Client: My starting design is an 88-residue minibinder against a phosphotransferase from Paenibacillus, or possibly one domain of it. How does it sit?

Target sequence: MGANWDDESIAREALKQFPVHRERLVYLGKSDNVTFQVKTKQESLNYLMKLHYATKGSHSQKAVESELLWLEALAADTTLTVPSPVRNRDNGLTAELAINASRESIVVTLHRWVNGELLDREPTPGETRSLAQLMAALHKHAMEWDAPAGFAR

Starting binder: SLRDELSSMVKTVFRAAKREASDSDELSDEEKEMIDILVDVFMQELSDEQIDELLDNSDEFDLVDDLVDNMAAAFFFSGGHTKFFKVS

Predicted structure:
Amino acid sequence: MGANWDDESIAREALKQFPVHRERLVYLGKSDNVTFQVKTKQESLNYLMKLHYATKGSHSQKAVESELLWLEALAADTTLTVPSPVRNRDNGLTAELAINASRESIVVTLHRWVNGELLDREPTPGETRSLAQLMAALHKHAMEWDAPAGFAR
Amino acid sequence: SLRDELSSMVKTVFRAAKREASDSDELSDEEKEMIDILVDVFMQELSDEQIDELLDNSDEFDLVDDLVDNMAAAFFFSGGHTKFFKVS
Repeated sequence: MGANWDDESIAREALKQFPVHRERLVYLGKSDNVTFQVKTKQESLNYLMKLHYATKGSHSQKAVESELLWLEALAADTTLTVPSPVRNRDNGLTAELAINASRESIVVTLHRWVNGELLDREPTPGETRSLAQLMAALHKHAMEWDAPAGFAR
Repeated sequence: SLRDELSSMVKTVFRAAKREASDSDELSDEEKEMIDILVDVFMQELSDEQIDELLDNSDEFDLVDDLVDNMAAAFFFSGGHTKFFKVS
């Protein structure tokens, strides 16, 4: 159960499905998803990997793919710096792995790394203005973007 | 004006949410200032037409909220940043 498929082993196996050079994995944490930083030899070319374990509530592979479609659109349509998806070797948005312990599958996504600061404190006025501008830009895009057929909201 | 009234209403909602999240009856002057900045800048970035569209299409907020939550995890390694600003 706990020792058969650890998160790092899943991340290493899933990474083979993406066109990314061999690198070091850094565990970042677990919330609804497990996340790793994927480091390469080029310091400026890192990635974020997300392991989507549960389909709790409204969470599903379709919802994950829909989010990634919107991230791709944001990257193409705006000057926002977003963690745009890296498509797998088959040009799909996600990787899927069967995990051995229960034959459950896990959905894995890879994103371009966006440099940022973890805020364990109250934001400054400048940071608050930046957040407000980001929220407004996301709302503007959502209002104007024609989502593809089958997009899950 | 309608824009001013909406701005005031949104600030009231955020202040109530902030009090609940911090388990406090009263916000500090700094917390009030940050909420005012957040709402004022957000409203300033949108045209009157865009504000009207937001009000007519309330379901668009669900999409943005979901993306902000996931982007925060991607941007800031946990979601600590978005815990301060989560509305739902």

Consultant: Every structure and change in binding here is a computational prediction, not a measurement. The binder's helix 2 lays M34, I37, L38, V41 and F42 along the target helix that runs from P125 past H139. In binder helix 3, L54 meets target H139, while helix 4 brings L63, V64 and L67 against target W70. Binder K18 and E45 form salt bridges with target E122 and K140, respectively. This design is the first baseline.

Client: What about S to A at position 78? This binder loop serine only grazes target S31.

Consultant: Predicted affinity is about the same, so the baseline stays. The binder moves somewhat, and the alanine just brushes target L119. The serine's hydroxyl probably contributes little.

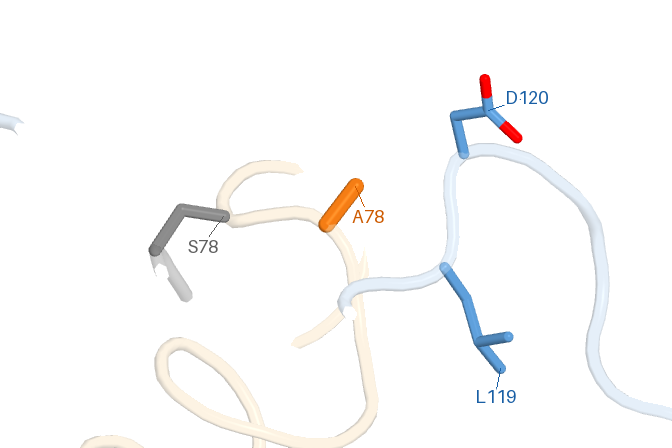
S to A at position 78 near target L119 and D120, with the old binder overlaid on the new pose, the old side chain gray, the new one orange and target residues blue. Dashes in these pictures mark polar contacts in a single prediction; the description keeps to bonds found in a majority of the models.

Client: And D to F at position 65, in helix 4, where the aspartate has no lasting contact with the target?

Consultant: Predicted affinity is higher, and this candidate becomes the baseline. The phenylalanine rests against target M135. As the binder resettles, its V64 also reaches M135, its L67 meets target L138, and its N70 gains a backbone hydrogen bond with target K50. An aromatic ring likely suits the nonpolar methionine better than a carboxylate, though the repositioning may help too.

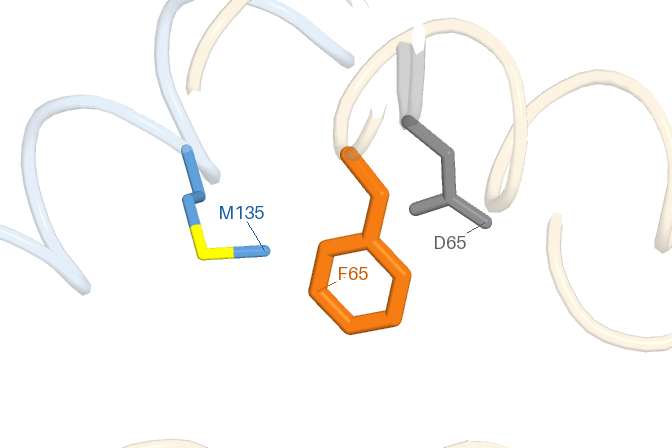
D to F at position 65, with target M135.

Client: What does F to K at position 42 do? That helix 2 ring lies against target M135, A136 and H139.

Consultant: Predicted affinity is far lower, and the substitution is dropped. The model cannot place this candidate reliably, so its contacts are unknown. Presumably the change removes a broad nonpolar surface and puts a charge where water can hardly reach it.

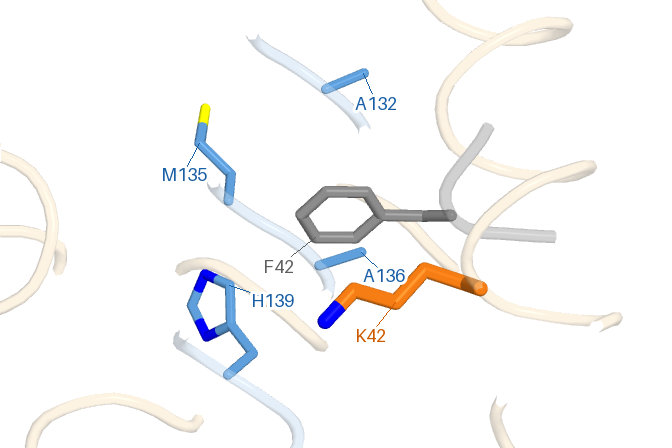
F to K at position 42, with target A132, M135, A136 and H139.

Client: Also in helix 2, M34 touches target E122, P123 and T128 in the baseline. Suppose it is M to Q at position 34?

Consultant: That gives lower predicted affinity, so methionine stays. Glutamine keeps only the contact with target P123. It is similar in length, but its polar amide probably settles less well here than methionine's nonpolar end.

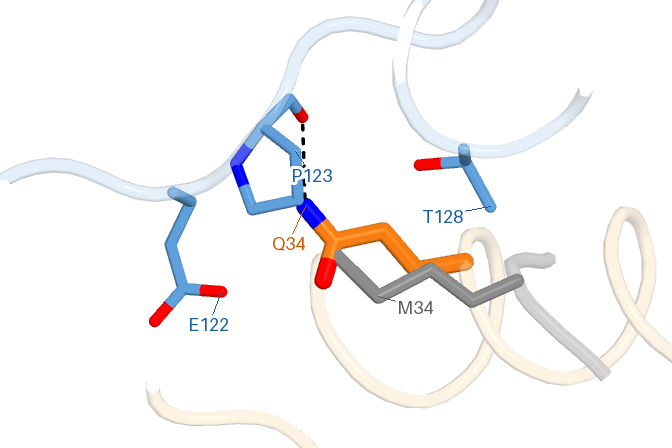
M to Q at position 34, with target E122, P123 and T128.

Client: How about H to F at position 81, a loop histidine with no consistent target partner?

Consultant: Predicted affinity hardly changes, and the baseline holds. In an adjusted pose the phenylalanine reaches target L131, but an added nonpolar contact need not bring a net gain.

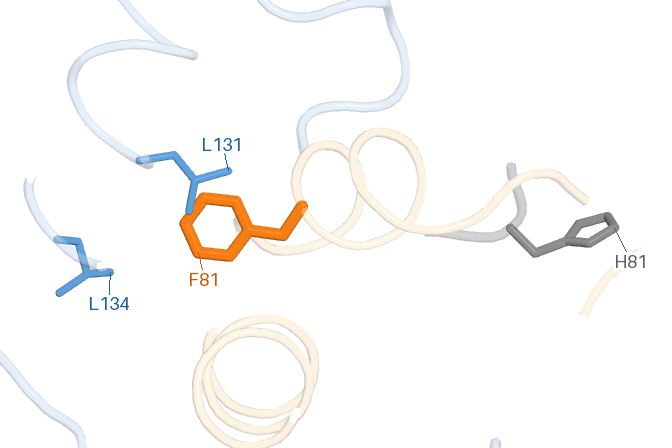
H to F at position 81, with target L131 and L134 and the old binder overlaid on the new pose.

Client: In the baseline, binder loop residue F76 leans on target L131. What happens with F to W at position 76?

Consultant: The candidate is about level in predicted affinity and is not kept. The binder shifts, and the tryptophan finds no stable partner. The original contact therefore seems dispensable.

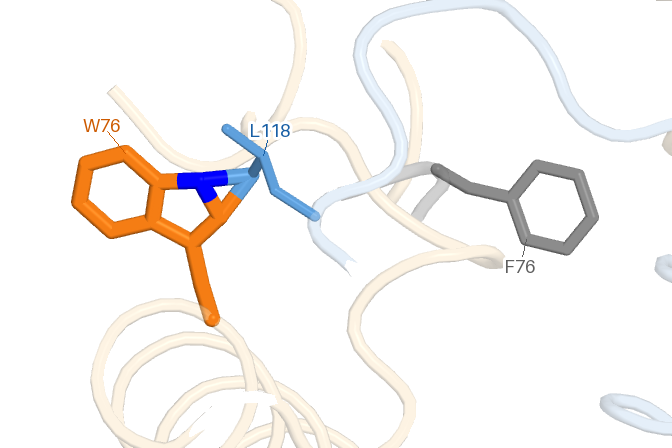
F to W at position 76, with target L118 and the old binder overlaid on the new pose.

Client: What about I to T at position 37? The isoleucine, in helix 2, touches target P125, T128 and R129.

Consultant: Here predicted affinity is much lower, so isoleucine remains. Threonine still meets target T128 and R129 but loses P125, and the binder adopts a different pose. Both side chains branch near the backbone, but threonine is smaller and polar, suggesting that nonpolar bulk against the proline helps seat this helix.

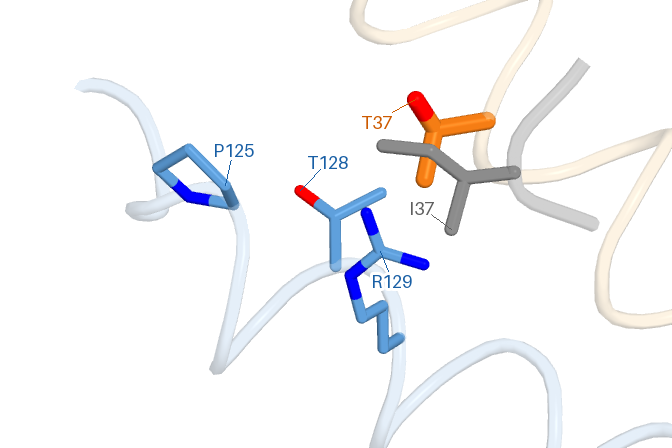
I to T at position 37, with target P125, T128 and R129.

Client: Back at the phenylalanine that touches target L131, what about F to Y at position 76?

Consultant: Predicted affinity is essentially unchanged, as is the baseline. The tyrosine lies against target E117 and L118, and with the binder repositioned, its F75 meets target V114 and its F84 takes up L131. This loop appears able to trade partners, which would explain why phenylalanine, tryptophan and tyrosine fare alike.

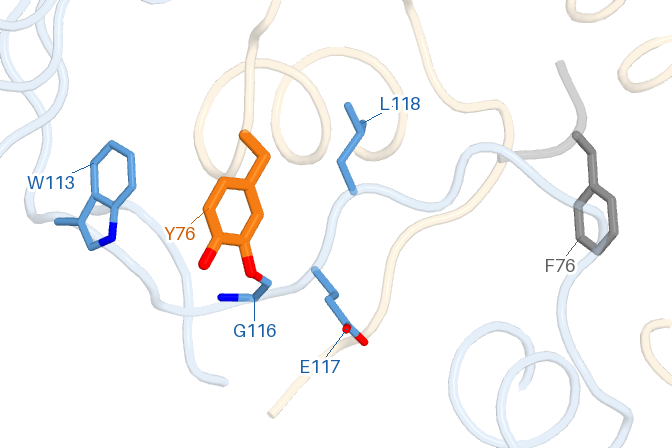
F to Y at position 76, with target W113, G116, E117 and L118 and the old binder overlaid on the new pose.

Client: And F to Y at position 65, where the baseline's ring rests on target M135?

Consultant: Predicted affinity is lower, so phenylalanine stays. The tyrosine holds no lasting contact, and the binder moves. Its M71 picks up target M135, but its V64 loses target M135 and L138, and its L54 loses target H139. Since aspartate also fares worse than phenylalanine, this spot may disfavor polar groups, even a hydroxyl on the same ring.

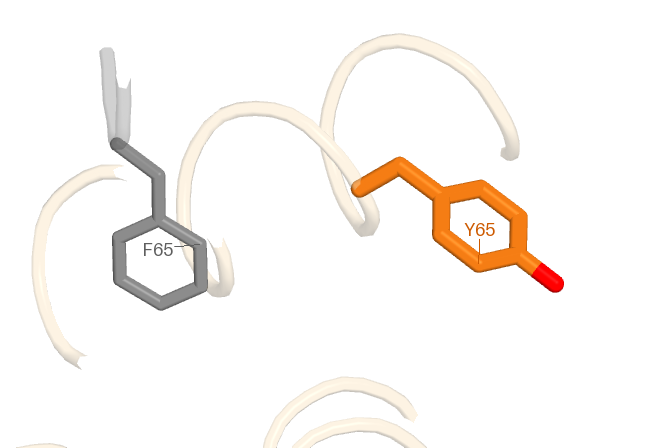
F to Y at position 65, with the old binder overlaid on the new pose and no target residue near enough to draw.

Client: In helix 3, L54 sits against target H139. How does L to F at position 54 fare?

Consultant: Its predicted affinity is far lower, and it is set aside. The binder is displaced, and the ring only skims target H139 and M143. Both side chains are nonpolar, so shape is the likely problem: a larger, rigid ring may not fit where leucine does.

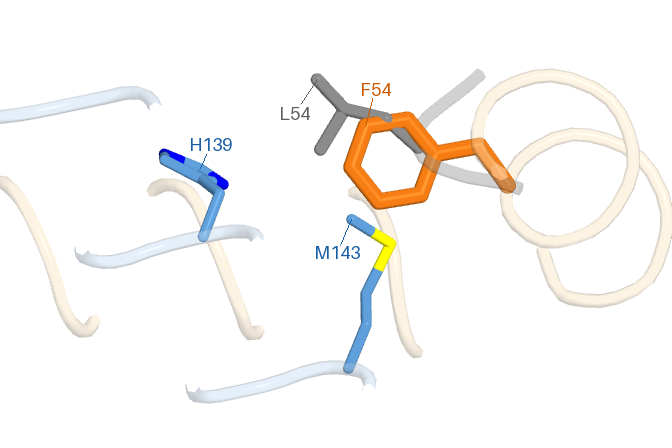
L to F at position 54, with target H139 and M143.

Client: What of L to M at position 46, in the loop after helix 2? The leucine touches target A136 and K140.

Consultant: There is little difference in predicted affinity, so leucine is retained. Methionine keeps those partners and adds target M143. However, the binder shifts, its E45 loses the salt bridge to target K140, and its F65 leaves target M135. Gains and losses may cancel.

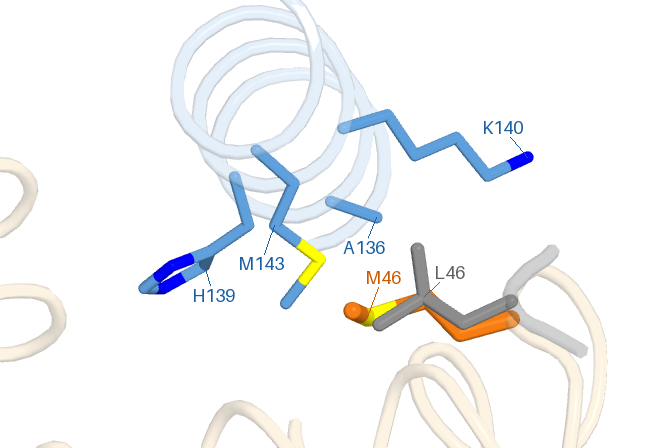
L to M at position 46, with target A136, H139, K140 and M143.

Client: And F to I at position 84, a loop residue with no regular target contact in the baseline?

Consultant: Predicted affinity stays much the same, and the substitution is not adopted. The pose drifts, but isoleucine finds no regular partner either, so the ring seems unimportant here.

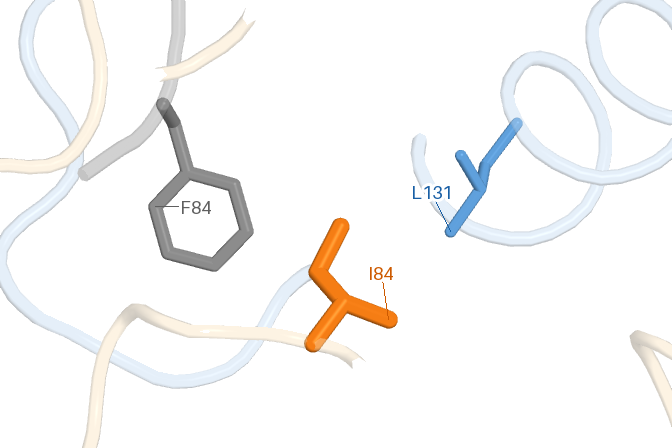
F to I at position 84, with target L131 and the old binder overlaid on the new pose.

Client: Helix 4's V64 meets target M135, L138 and H139. What does V to I at position 64 do?

Consultant: It leaves predicted affinity about where it is, and valine stays. Isoleucine keeps the same partners while the binder readjusts around target H139, which gains a contact with binder L46, a backbone hydrogen bond with binder Q50 and a hydrogen bond with binder E60. Meanwhile binder F42 loses H139, and binder F65 loses target M135. The extra carbon seems to be accommodated without net benefit.

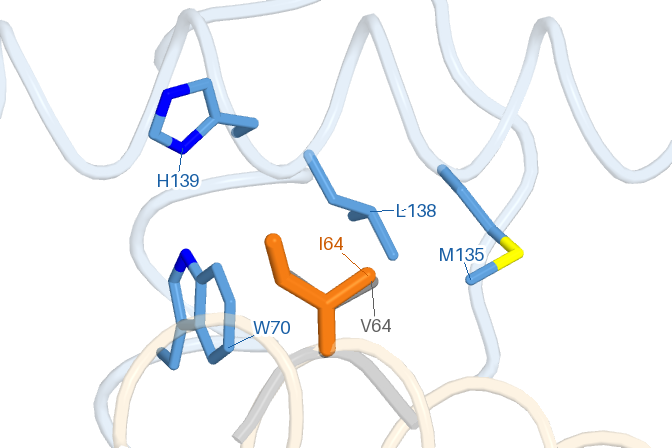
V to I at position 64, with target W70, M135, L138 and H139.

Client: What about E to N at position 60? This helix 4 glutamate touches target A142.

Consultant: This candidate has higher predicted affinity and becomes the baseline. In a shifted pose, asparagine keeps the A142 contact and forms a hydrogen bond with target R153. Glutamate might look the natural partner for arginine, but the shorter, neutral amide may be better placed to make the bond.

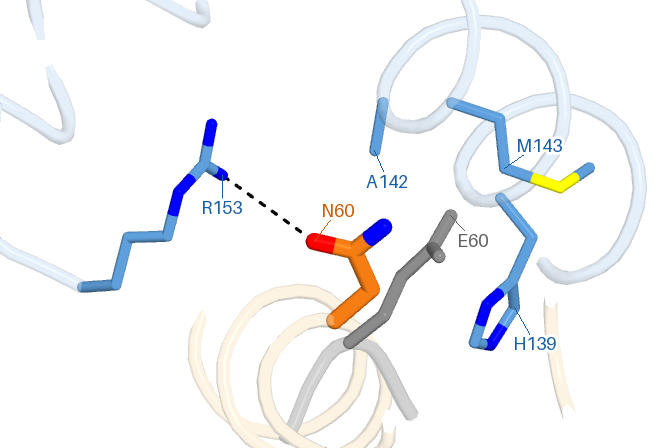
E to N at position 60, with target H139, A142, M143 and R153.

Client: And L to Y at position 63, where the helix 4 leucine lies against target W70 and F151?

Consultant: Predicted affinity is much lower, so the baseline stands. No trustworthy placement emerges, leaving the new contacts unknown. Tyrosine may be too large or too polar for the space beside those aromatic rings.

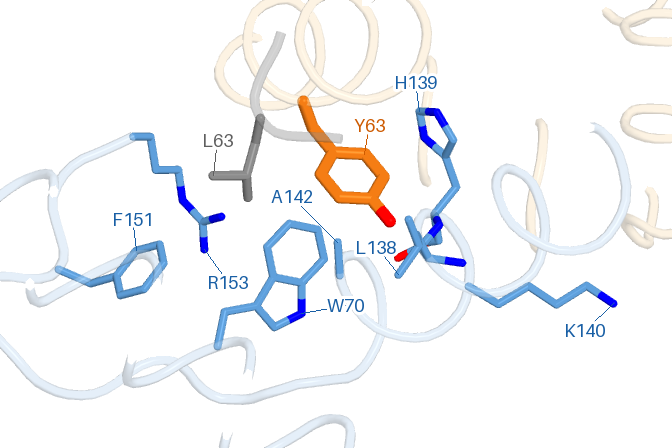
L to Y at position 63, with the variant overlaid on the baseline's pose and target W70, L138, H139, K140, A142, F151 and R153 drawn.

Client: Which design comes out best overall?

Consultant: The one carrying D to F at position 65 and E to N at position 60. Its predicted affinity is far higher than the starting design's, and its interface is modelled with confidence.

Final binder: SLRDELSSMVKTVFRAAKREASDSDELSDEEKEMIDILVDVFMQELSDEQIDELLDNSDNFDLVFDLVDNMAAAFFFSGGHTKFFKVS

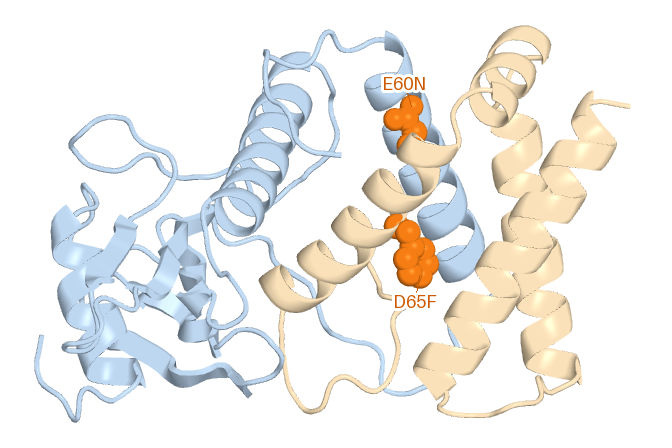
The final complex, with the target pale blue, the binder pale orange and the side chains that differ from the start as orange spheres.

Client: So what does this target want from a binder?

Consultant: The predictions favor nonpolar side chains of the right shape along the target's P125 to M143 stretch and beside its W70 and F151. On the binder, that means methionine at 34, isoleucine at 37, phenylalanine at 42 and 65, leucine at 54 and 63, and valine or isoleucine at 64. At 60, they favor asparagine within hydrogen-bonding reach of target R153. Binder loop positions 46, 76, 78, 81 and 84 tolerate the substitutions tried but gain nothing clear from them. The predictions argue against polar or charged replacements at 34, 37, 42 and 65, and against bulky aromatic rings at 54 and 63.